Student: The target is the Mu phage major head subunit: MAAINAAVLQALRTMVRSEFQNALTKTEPLYLKIASVVPSNTKSNTYGWLGSMPTMREWIGARVINSIKEHGYSITNRTFETTIGICRDDVEDEVIGTYKPMVQALAQEGEEFPDDLVFELLADGFSTLCYDGQNFFDTDHPVNEKHDGTGDNVSVANMALDAAYTGEPWFLLDTTRPLKPVIFQERRKLDLNTLFNPTDPAVWTNNEFQFGTDMRCEAGFGFWQMAFANKRALNADNLWDTIEKMKAFKRDGGKKLKIRPSLLVVPSSLEQAATKLLTRELIDENGTTVENELKGKVELLVVPQL

The starting design is a 71-residue minibinder: MKYVEDGVDIDIDLDKLTLRLKTPDARILLRVKVVEEDIERQLRVFRKLARKTIRFMKRFAKAMKKFKESS

The predicted pose of the binder on its target:
Amino acid sequence: MAAINAAVLQALRTMVRSEFQNALTKTEPLYLKIASVVPSNTKSNTYGWLGSMPTMREWIGARVINSIKEHGYSITNRTFETTIGICRDDVEDEVIGTYKPMVQALAQEGEEFPDDLVFELLADGFSTLCYDGQNFFDTDHPVNEKHDGTGDNVSVANMALDAAYTGEPWFLLDTTRPLKPVIFQERRKLDLNTLFNPTDPAVWTNNEFQFGTDMRCEAGFGFWQMAFANKRALNADNLWDTIEKMKAFKRDGGKKLKIRPSLLVVPSSLEQAATKLLTRELIDENGTTVENELKGKVELLVVPQL
Amino acid sequence: MKYVEDGVDIDIDLDKLTLRLKTPDARILLRVKVVEEDIERQLRVFRKLARKTIRFMKRFAKAMKKFKESS
């Protein structure tokens, strides 16, 4: 076995940190387009997150804010850990460069982990509860007739279903406000740890140098009024219907929320249809060529993870 | 469950939500630890991460074999 000297260990340490950092700056995750990042530390995170927006009570209504406070809506963090071990015997100057892709992939995996959480959550929105006790995408969200919440509740849907549709769901979101439809709760940012010291127990016990990342985070839903899910064909009529229904959302007491649908989120299987809807100059309408009023109406986000 | 694919020893433990990958040159331990009650969602996320990590490890194993053959 060749002896490992301090210079080789320092070169490895330097390469791992440099390549990890470089890969972080090159990665562009998708989840930030639909999720607001919120620090996590206590039960007050949910209330503090909402209360950091002084106009939130005015916009959404007191009943909704009070319901969140009373029910203690919270998002439980999960721990993500990845550890890579390099055989101690294989560490030499000539070999160090061969581990670059592994370090780069580690960083990329860590930066893309939130994407997996957020888009898996979005896809589960038909069966995942939000603050009002309904699924995030549901047909019976309660909205009160009176501003103070003392009247009767009216059921409001933020989803549409066609029983004949066999394709994947697609979503229209309002991401124009500081509060996006999804909350990404972050207790600990992605961090790189290395165990390269010969006296470290893992190096001594396992005959390997280790490096890895850990992260504490979770995704949860915010306000259902900012999102609309579709299990129906992606076409102009259904997209217009979705836009109209979202713009009609009201707070308690009948005041419109002024929702501005801004982001069409689709799986890869619907990319072509979505692109055609949003980029064509001219379309056919009952045999007549007319301008496409949907061109550029909303931004398109194609999510391969869906 | 344990198997070998494209030179990578693969050990998936769905009860512990852990993935252990091994080649002659490197090992990966991926672990997701959850305090949450929604196990089904956790399994889906873990499976997605596991697939990505396995694919990466196969690419690494191929690259390392090629490097050793050219040395």

How does it sit on the target?

Tutor: The model cannot place it with confidence. All structures and outcomes here are computed, with a predicted interface score, rather than an experiment, judging each swap.

Student: We'll call the best design so far the template. What does the binder swap V32Y do?

Tutor: It is predicted to strengthen binding greatly and makes the new template. The binder now has a defined pose, with Y32, on its fourth strand, against the target's R78 and F113. The ring probably fills space that valine cannot reach.

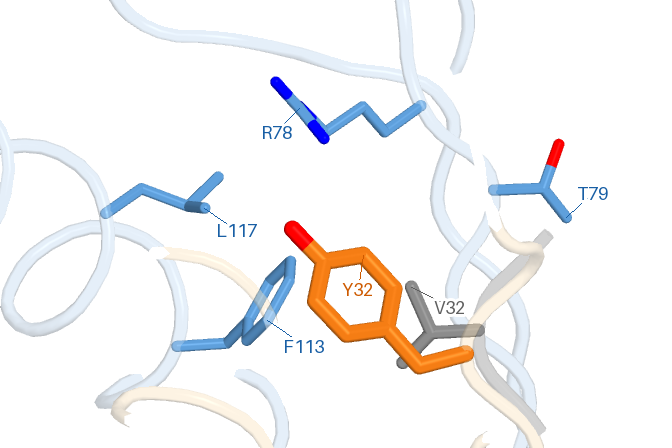
V32Y beside target R78, T79, F113 and L117, with the old side chain gray, the new orange and target residues blue. In every panel, a dashed line is a polar contact in that particular model; a bond that most other predictions lack is treated as absent in the text.

Student: What about D25F with K33S, both in loops?

Tutor: The pair is superior by the score and is kept. F25 retains a backbone hydrogen bond to target Y99 while removing a negative charge near target D90. S33 preserves the backbone pairing with target T79 and adds a hydrogen bond to its backbone. Either could help; this round cannot separate them.

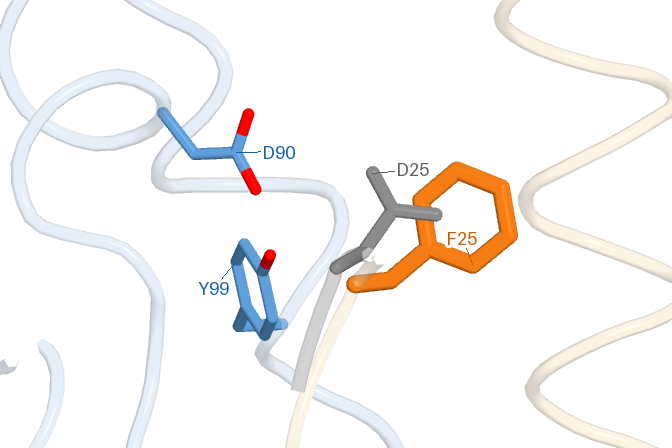
D25F with target D90 and Y99.

Student: And D38E with R44M?

Tutor: Together they are predicted to be harmful, so the template stays. Loop residue 38 keeps its salt bridge to target R78 but stops packing against it. On the binder's helix, methionine gives up R44's salt bridges to target E120 and D124. Both losses may matter.

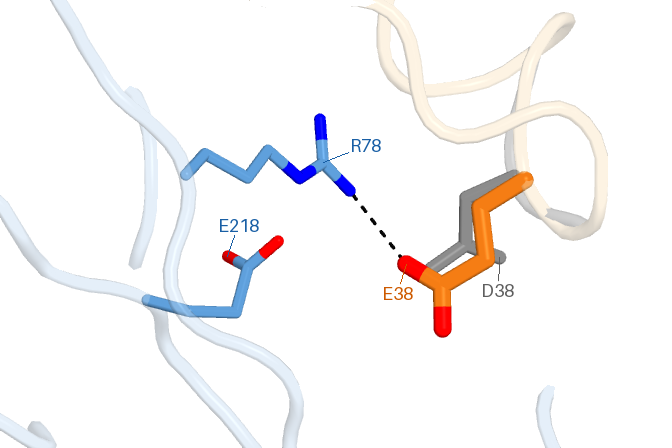
D38E with target R78 and E218.

Student: How does F60D, on the helix, fare?

Tutor: It is far inferior by the score. F60 rests on target Y99 and M102, whereas aspartate only grazes target K100, P101 and Q104, and the binder shifts. A charge probably suits that hydrophobic patch poorly.

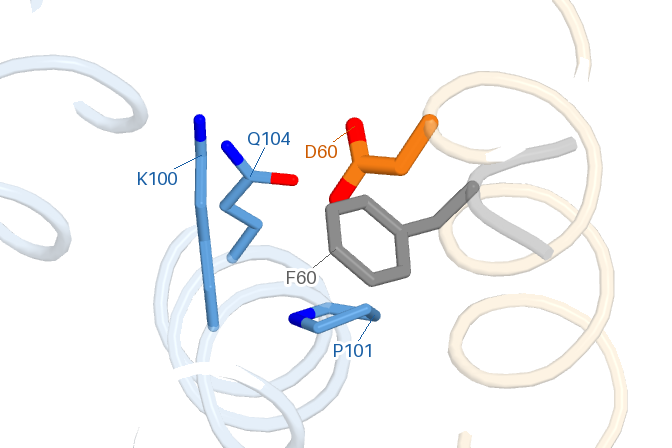
F60D with target K100, P101 and Q104, the old binder overlaid on the new pose.

Student: What happens with A26G, on the fourth strand?

Tutor: We expect a much weaker binder. Alanine touches target M102; with glycine, the design cannot be placed reliably. Losing the methyl group may cost packing and loosen the strand.

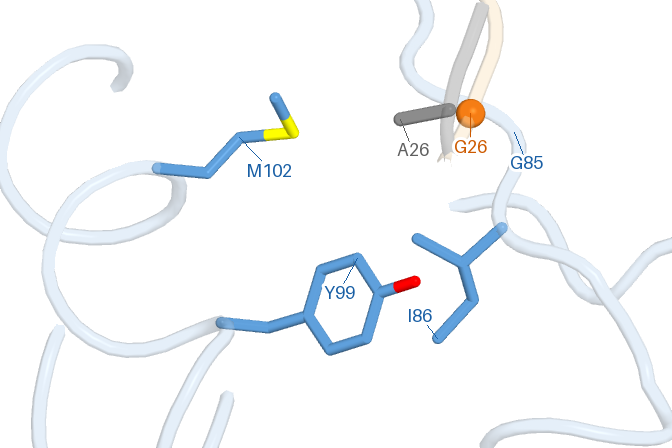
A26G overlaid on the earlier pose, with target G85, I86, Y99 and M102.

Student: And D38G?

Tutor: That is predicted to weaken binding. Aspartate lies against target R78 and forms a salt bridge with it, while glycine hardly reaches it. The pairing seems worthwhile despite the like charge of target E218 nearby.

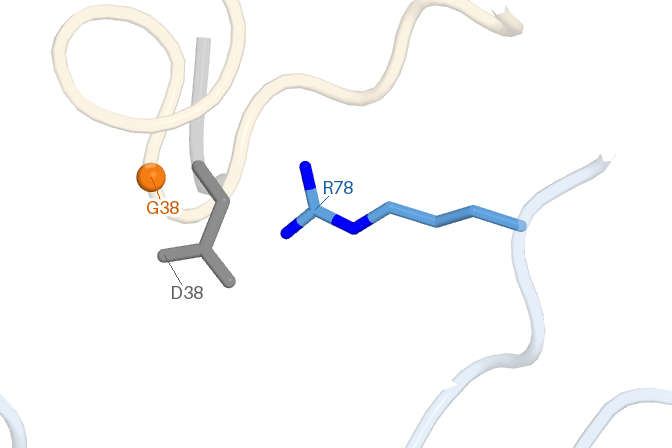
D38G with target R78.

Student: What does S33K do?

Tutor: Restoring lysine is inferior by the score. Backbone pairing and packing with target T79 survive, but serine's extra hydrogen bond goes. This round isolates position 33, suggesting that serine contributed to the earlier paired gain.

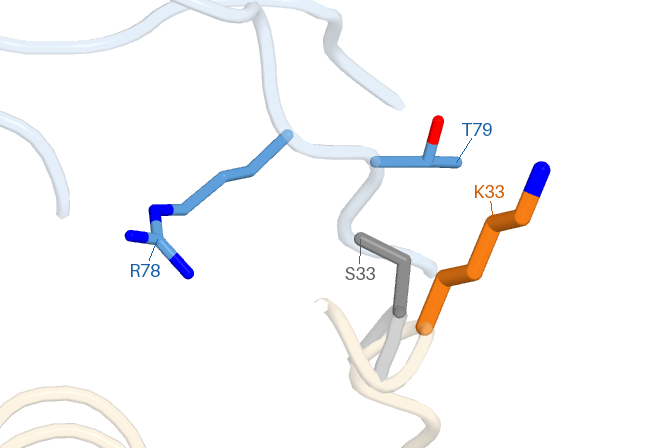
S33K with target R78 and T79.

Student: How about A26N with Y32N?

Tutor: The combination is predicted to be very harmful and leaves no dependable pose. In the template, A26 meets target M102 and Y32 meets target F80 and F113. Polar amides probably match those greasy partners badly, though we cannot divide the blame.

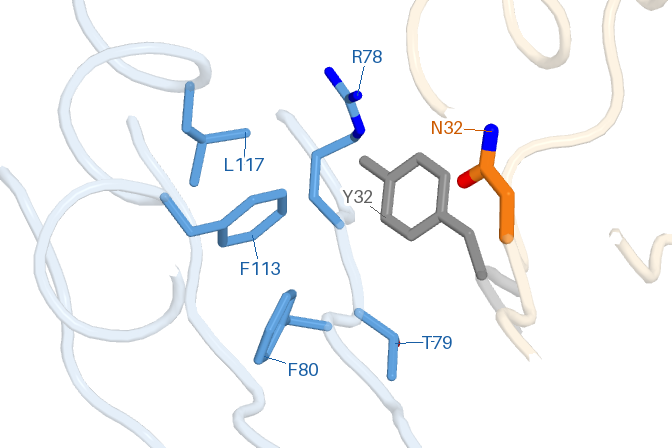
Y32N with target R78, T79, F80, F113 and L117.

Student: And A26H alone?

Tutor: By the score, it is far inferior. Histidine trades the contact with target M102 for hydrogen bonds to target T98 and Y99, but the binder moves and its R27 loses backbone pairing with target G85. Taken with glycine, this suggests the position favors a small side chain over a bulky one or none.

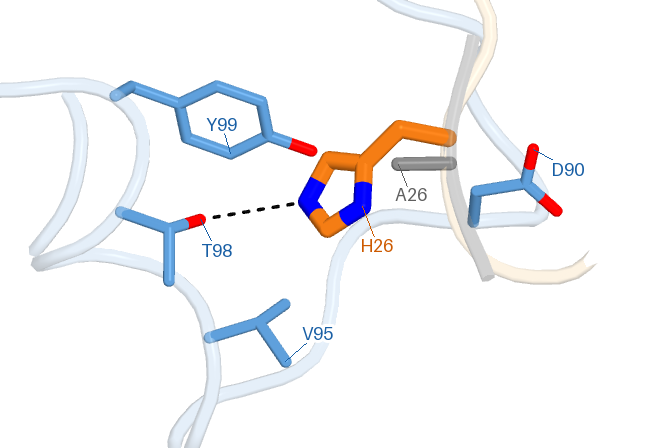
A26H with target D90, V95, T98 and Y99, the old binder overlaid on the new pose.

Student: What comes of Y32F?

Tutor: It is expected to be a weaker binder. Both rings lie against target F80 and F113, so the contacts don't explain why tyrosine's hydroxyl is preferred.

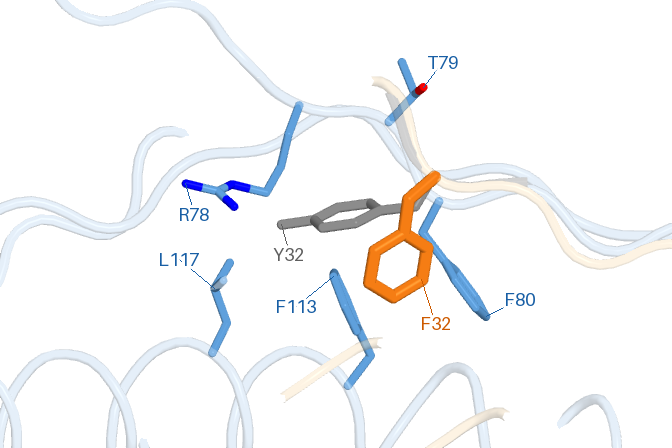
Y32F with target R78, T79, F80, F113 and L117.

Student: What about F56I, on the helix?

Tutor: This swap is predicted to be helpful and joins the template. Phenylalanine touches target P101, M102 and A105; isoleucine keeps the latter two and reaches L106 instead of P101. The smaller, branched side chain may seat better against the target's helix. Elsewhere, binder F25 gains backbone pairing with target C87 and binder I28 meets target L106, although some contacts lapse, including binder A26's with M102 and binder D38's salt bridge.

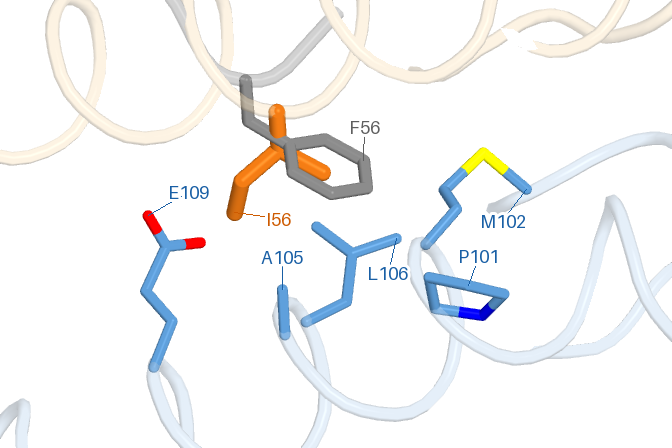
F56I with target P101, M102, A105, L106 and E109.

Student: How does Y32N fare by itself on this template?

Tutor: It is predicted to weaken binding sharply. Without the ring against target F80 and F113, the model finds no convincing placement. Valine also left the pose uncertain, while phenylalanine held it, so an aromatic ring appears to anchor this spot.

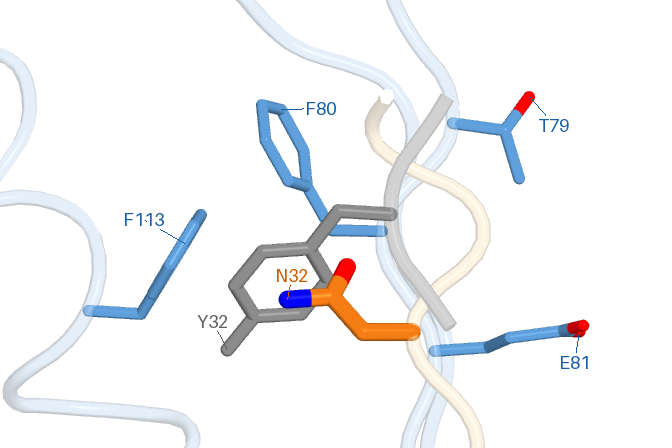
Y32N with target T79, F80, E81 and F113.

Student: And F25P?

Tutor: Proline is inferior by the score. It still pairs with target C87 and rests on target D90, but the backbone hydrogen bond to target Y99 disappears. Proline lacks a backbone NH and restricts the loop's shape, either of which could account for that.

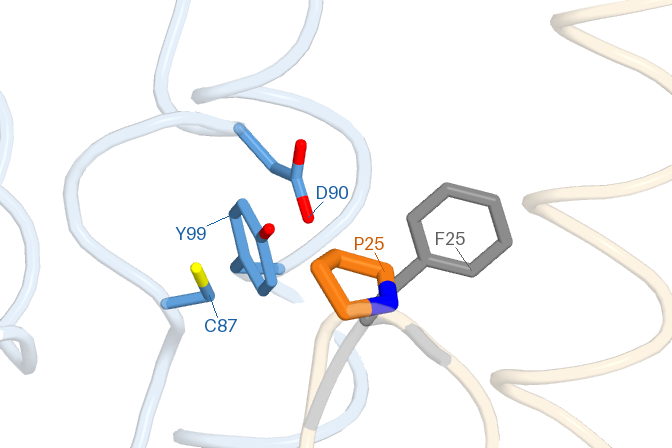
F25P with target C87, D90 and Y99.

Student: What about I28N on the strand with R41H on the helix?

Tutor: That design is expected to be a far weaker binder. Asparagine gains hydrogen bonds to target T82 and T83 but loses isoleucine's contact with target L106. Histidine replaces arginine's salt bridge to target D124 with a hydrogen bond and drops the bond to target T128. Lost hydrophobic packing, lost charge pairing or both could be responsible.

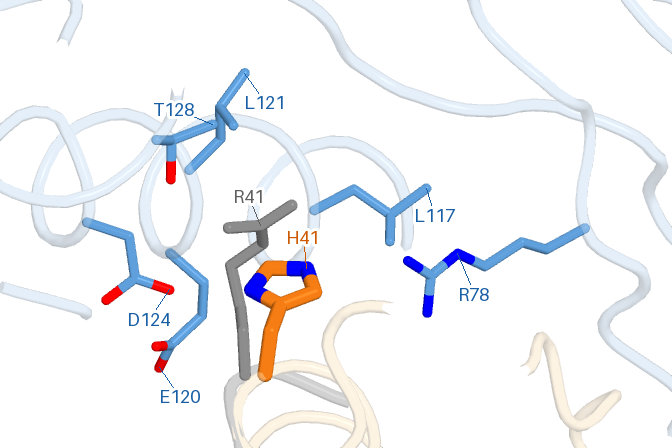
R41H with target R78, L117, E120, L121, D124 and T128.

Student: What does F60M do?

Tutor: It is predicted to be very harmful. Methionine touches target Y99 and M102 just as phenylalanine does, so the contacts leave the drop unexplained. Alongside the aspartate result, it hints that the ring's shape matters beyond hydrophobicity alone.

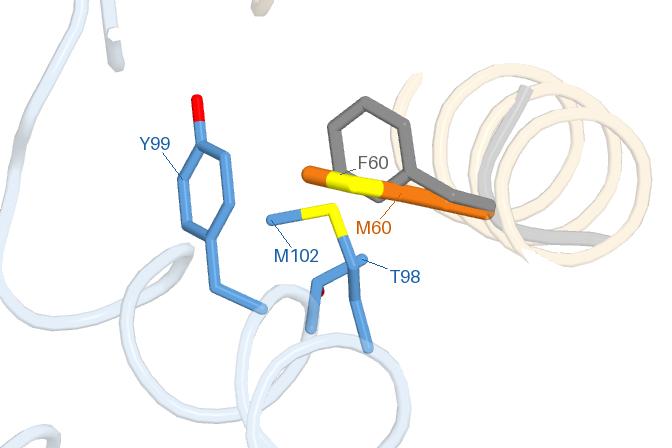
F60M with target T98, Y99 and M102.

Student: And P24L with T53I?

Tutor: Together they are predicted to weaken binding greatly, and the pose becomes uncertain. P24, in a loop, only brushes target C87 and D90, but may set the loop's shape. T53, on the helix, hydrogen-bonds to target E109, which isoleucine's side chain cannot do. Neither swap is tested alone.

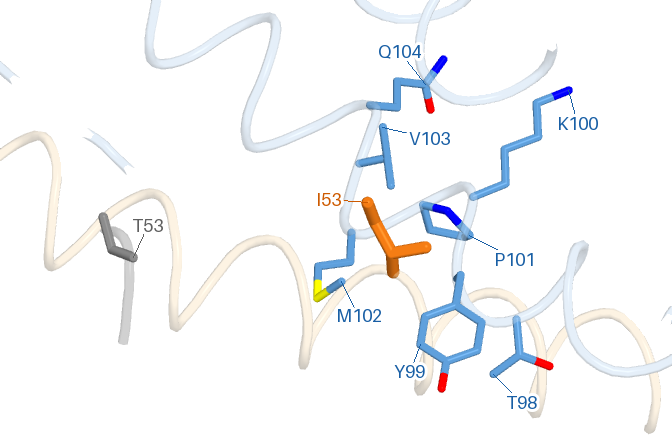
T53I overlaid on the earlier pose, with target residues T98 through Q104.

Student: How about M64F, farther along the helix?

Tutor: It is far inferior by the score. Methionine lies across target T98 and Y99, while phenylalanine keeps only Y99. A flexible chain may follow this surface better than a rigid ring.

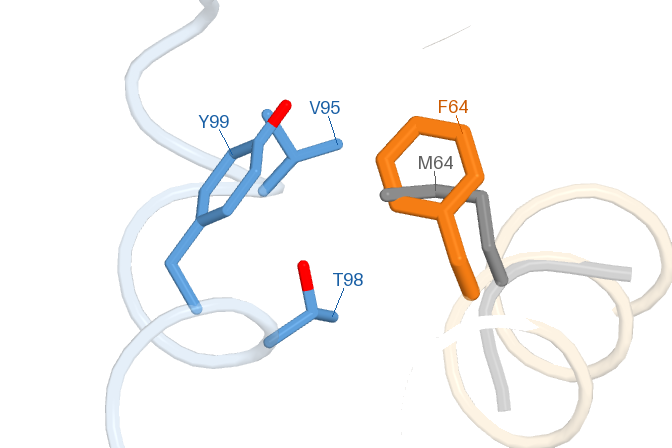
M64F with target V95, T98 and Y99.

Student: Which design ranks highest overall?

Tutor: The template carrying V32Y, D25F, K33S and F56I, which has a confident pose and is expected to be a far stronger binder than the start: MKYVEDGVDIDIDLDKLTLRLKTPFARILLRYSVVEEDIERQLRVFRKLARKTIRIMKRFAKAMKKFKESS

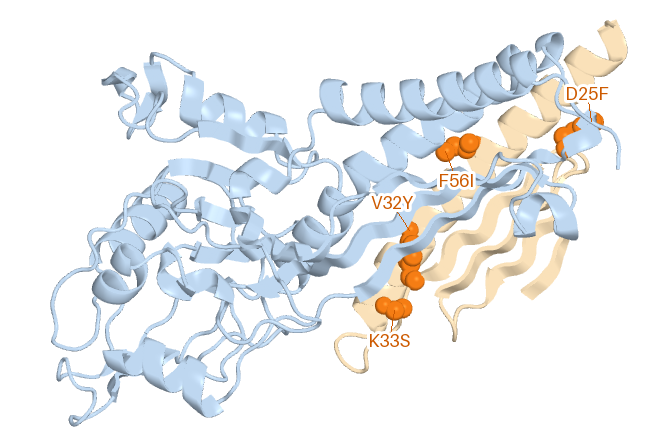
The final complex, with the target pale blue, the binder pale orange and side chains that differ from the start as orange spheres.

Student: So what does this target want from a binder?

Tutor: The predictions favor a strand and a helix working together. Binder residues 25 to 33 pair backbone to backbone with target C87, G85, T83, E81 and T79. Along that stretch, the preferred choices are an aromatic at 32, ideally tyrosine, against target F80 and F113, a hydrogen-bonding serine at 33 and a small alanine at 26. The best design also sets F25 beside target D90 and hydrophobic I28 against target I84 and L106, with aspartate at 38 in the following loop.

On the helix, the predictions favor hydrophobic side chains of particular shapes: branched I56, aromatic F60 and flexible M64, covering the target's surface from T98 to L106. Binder R41, R44, K48 and K52 offer positive charge to target D116, E120 and D124, and binder T53 bonds to target E109, though no round isolates their individual worth.

They disfavor losing the ring at 32 or 60, glycine or histidine at 26, proline at 25, lysine at 33, glycine at 38, and phenylalanine at 56 or 64.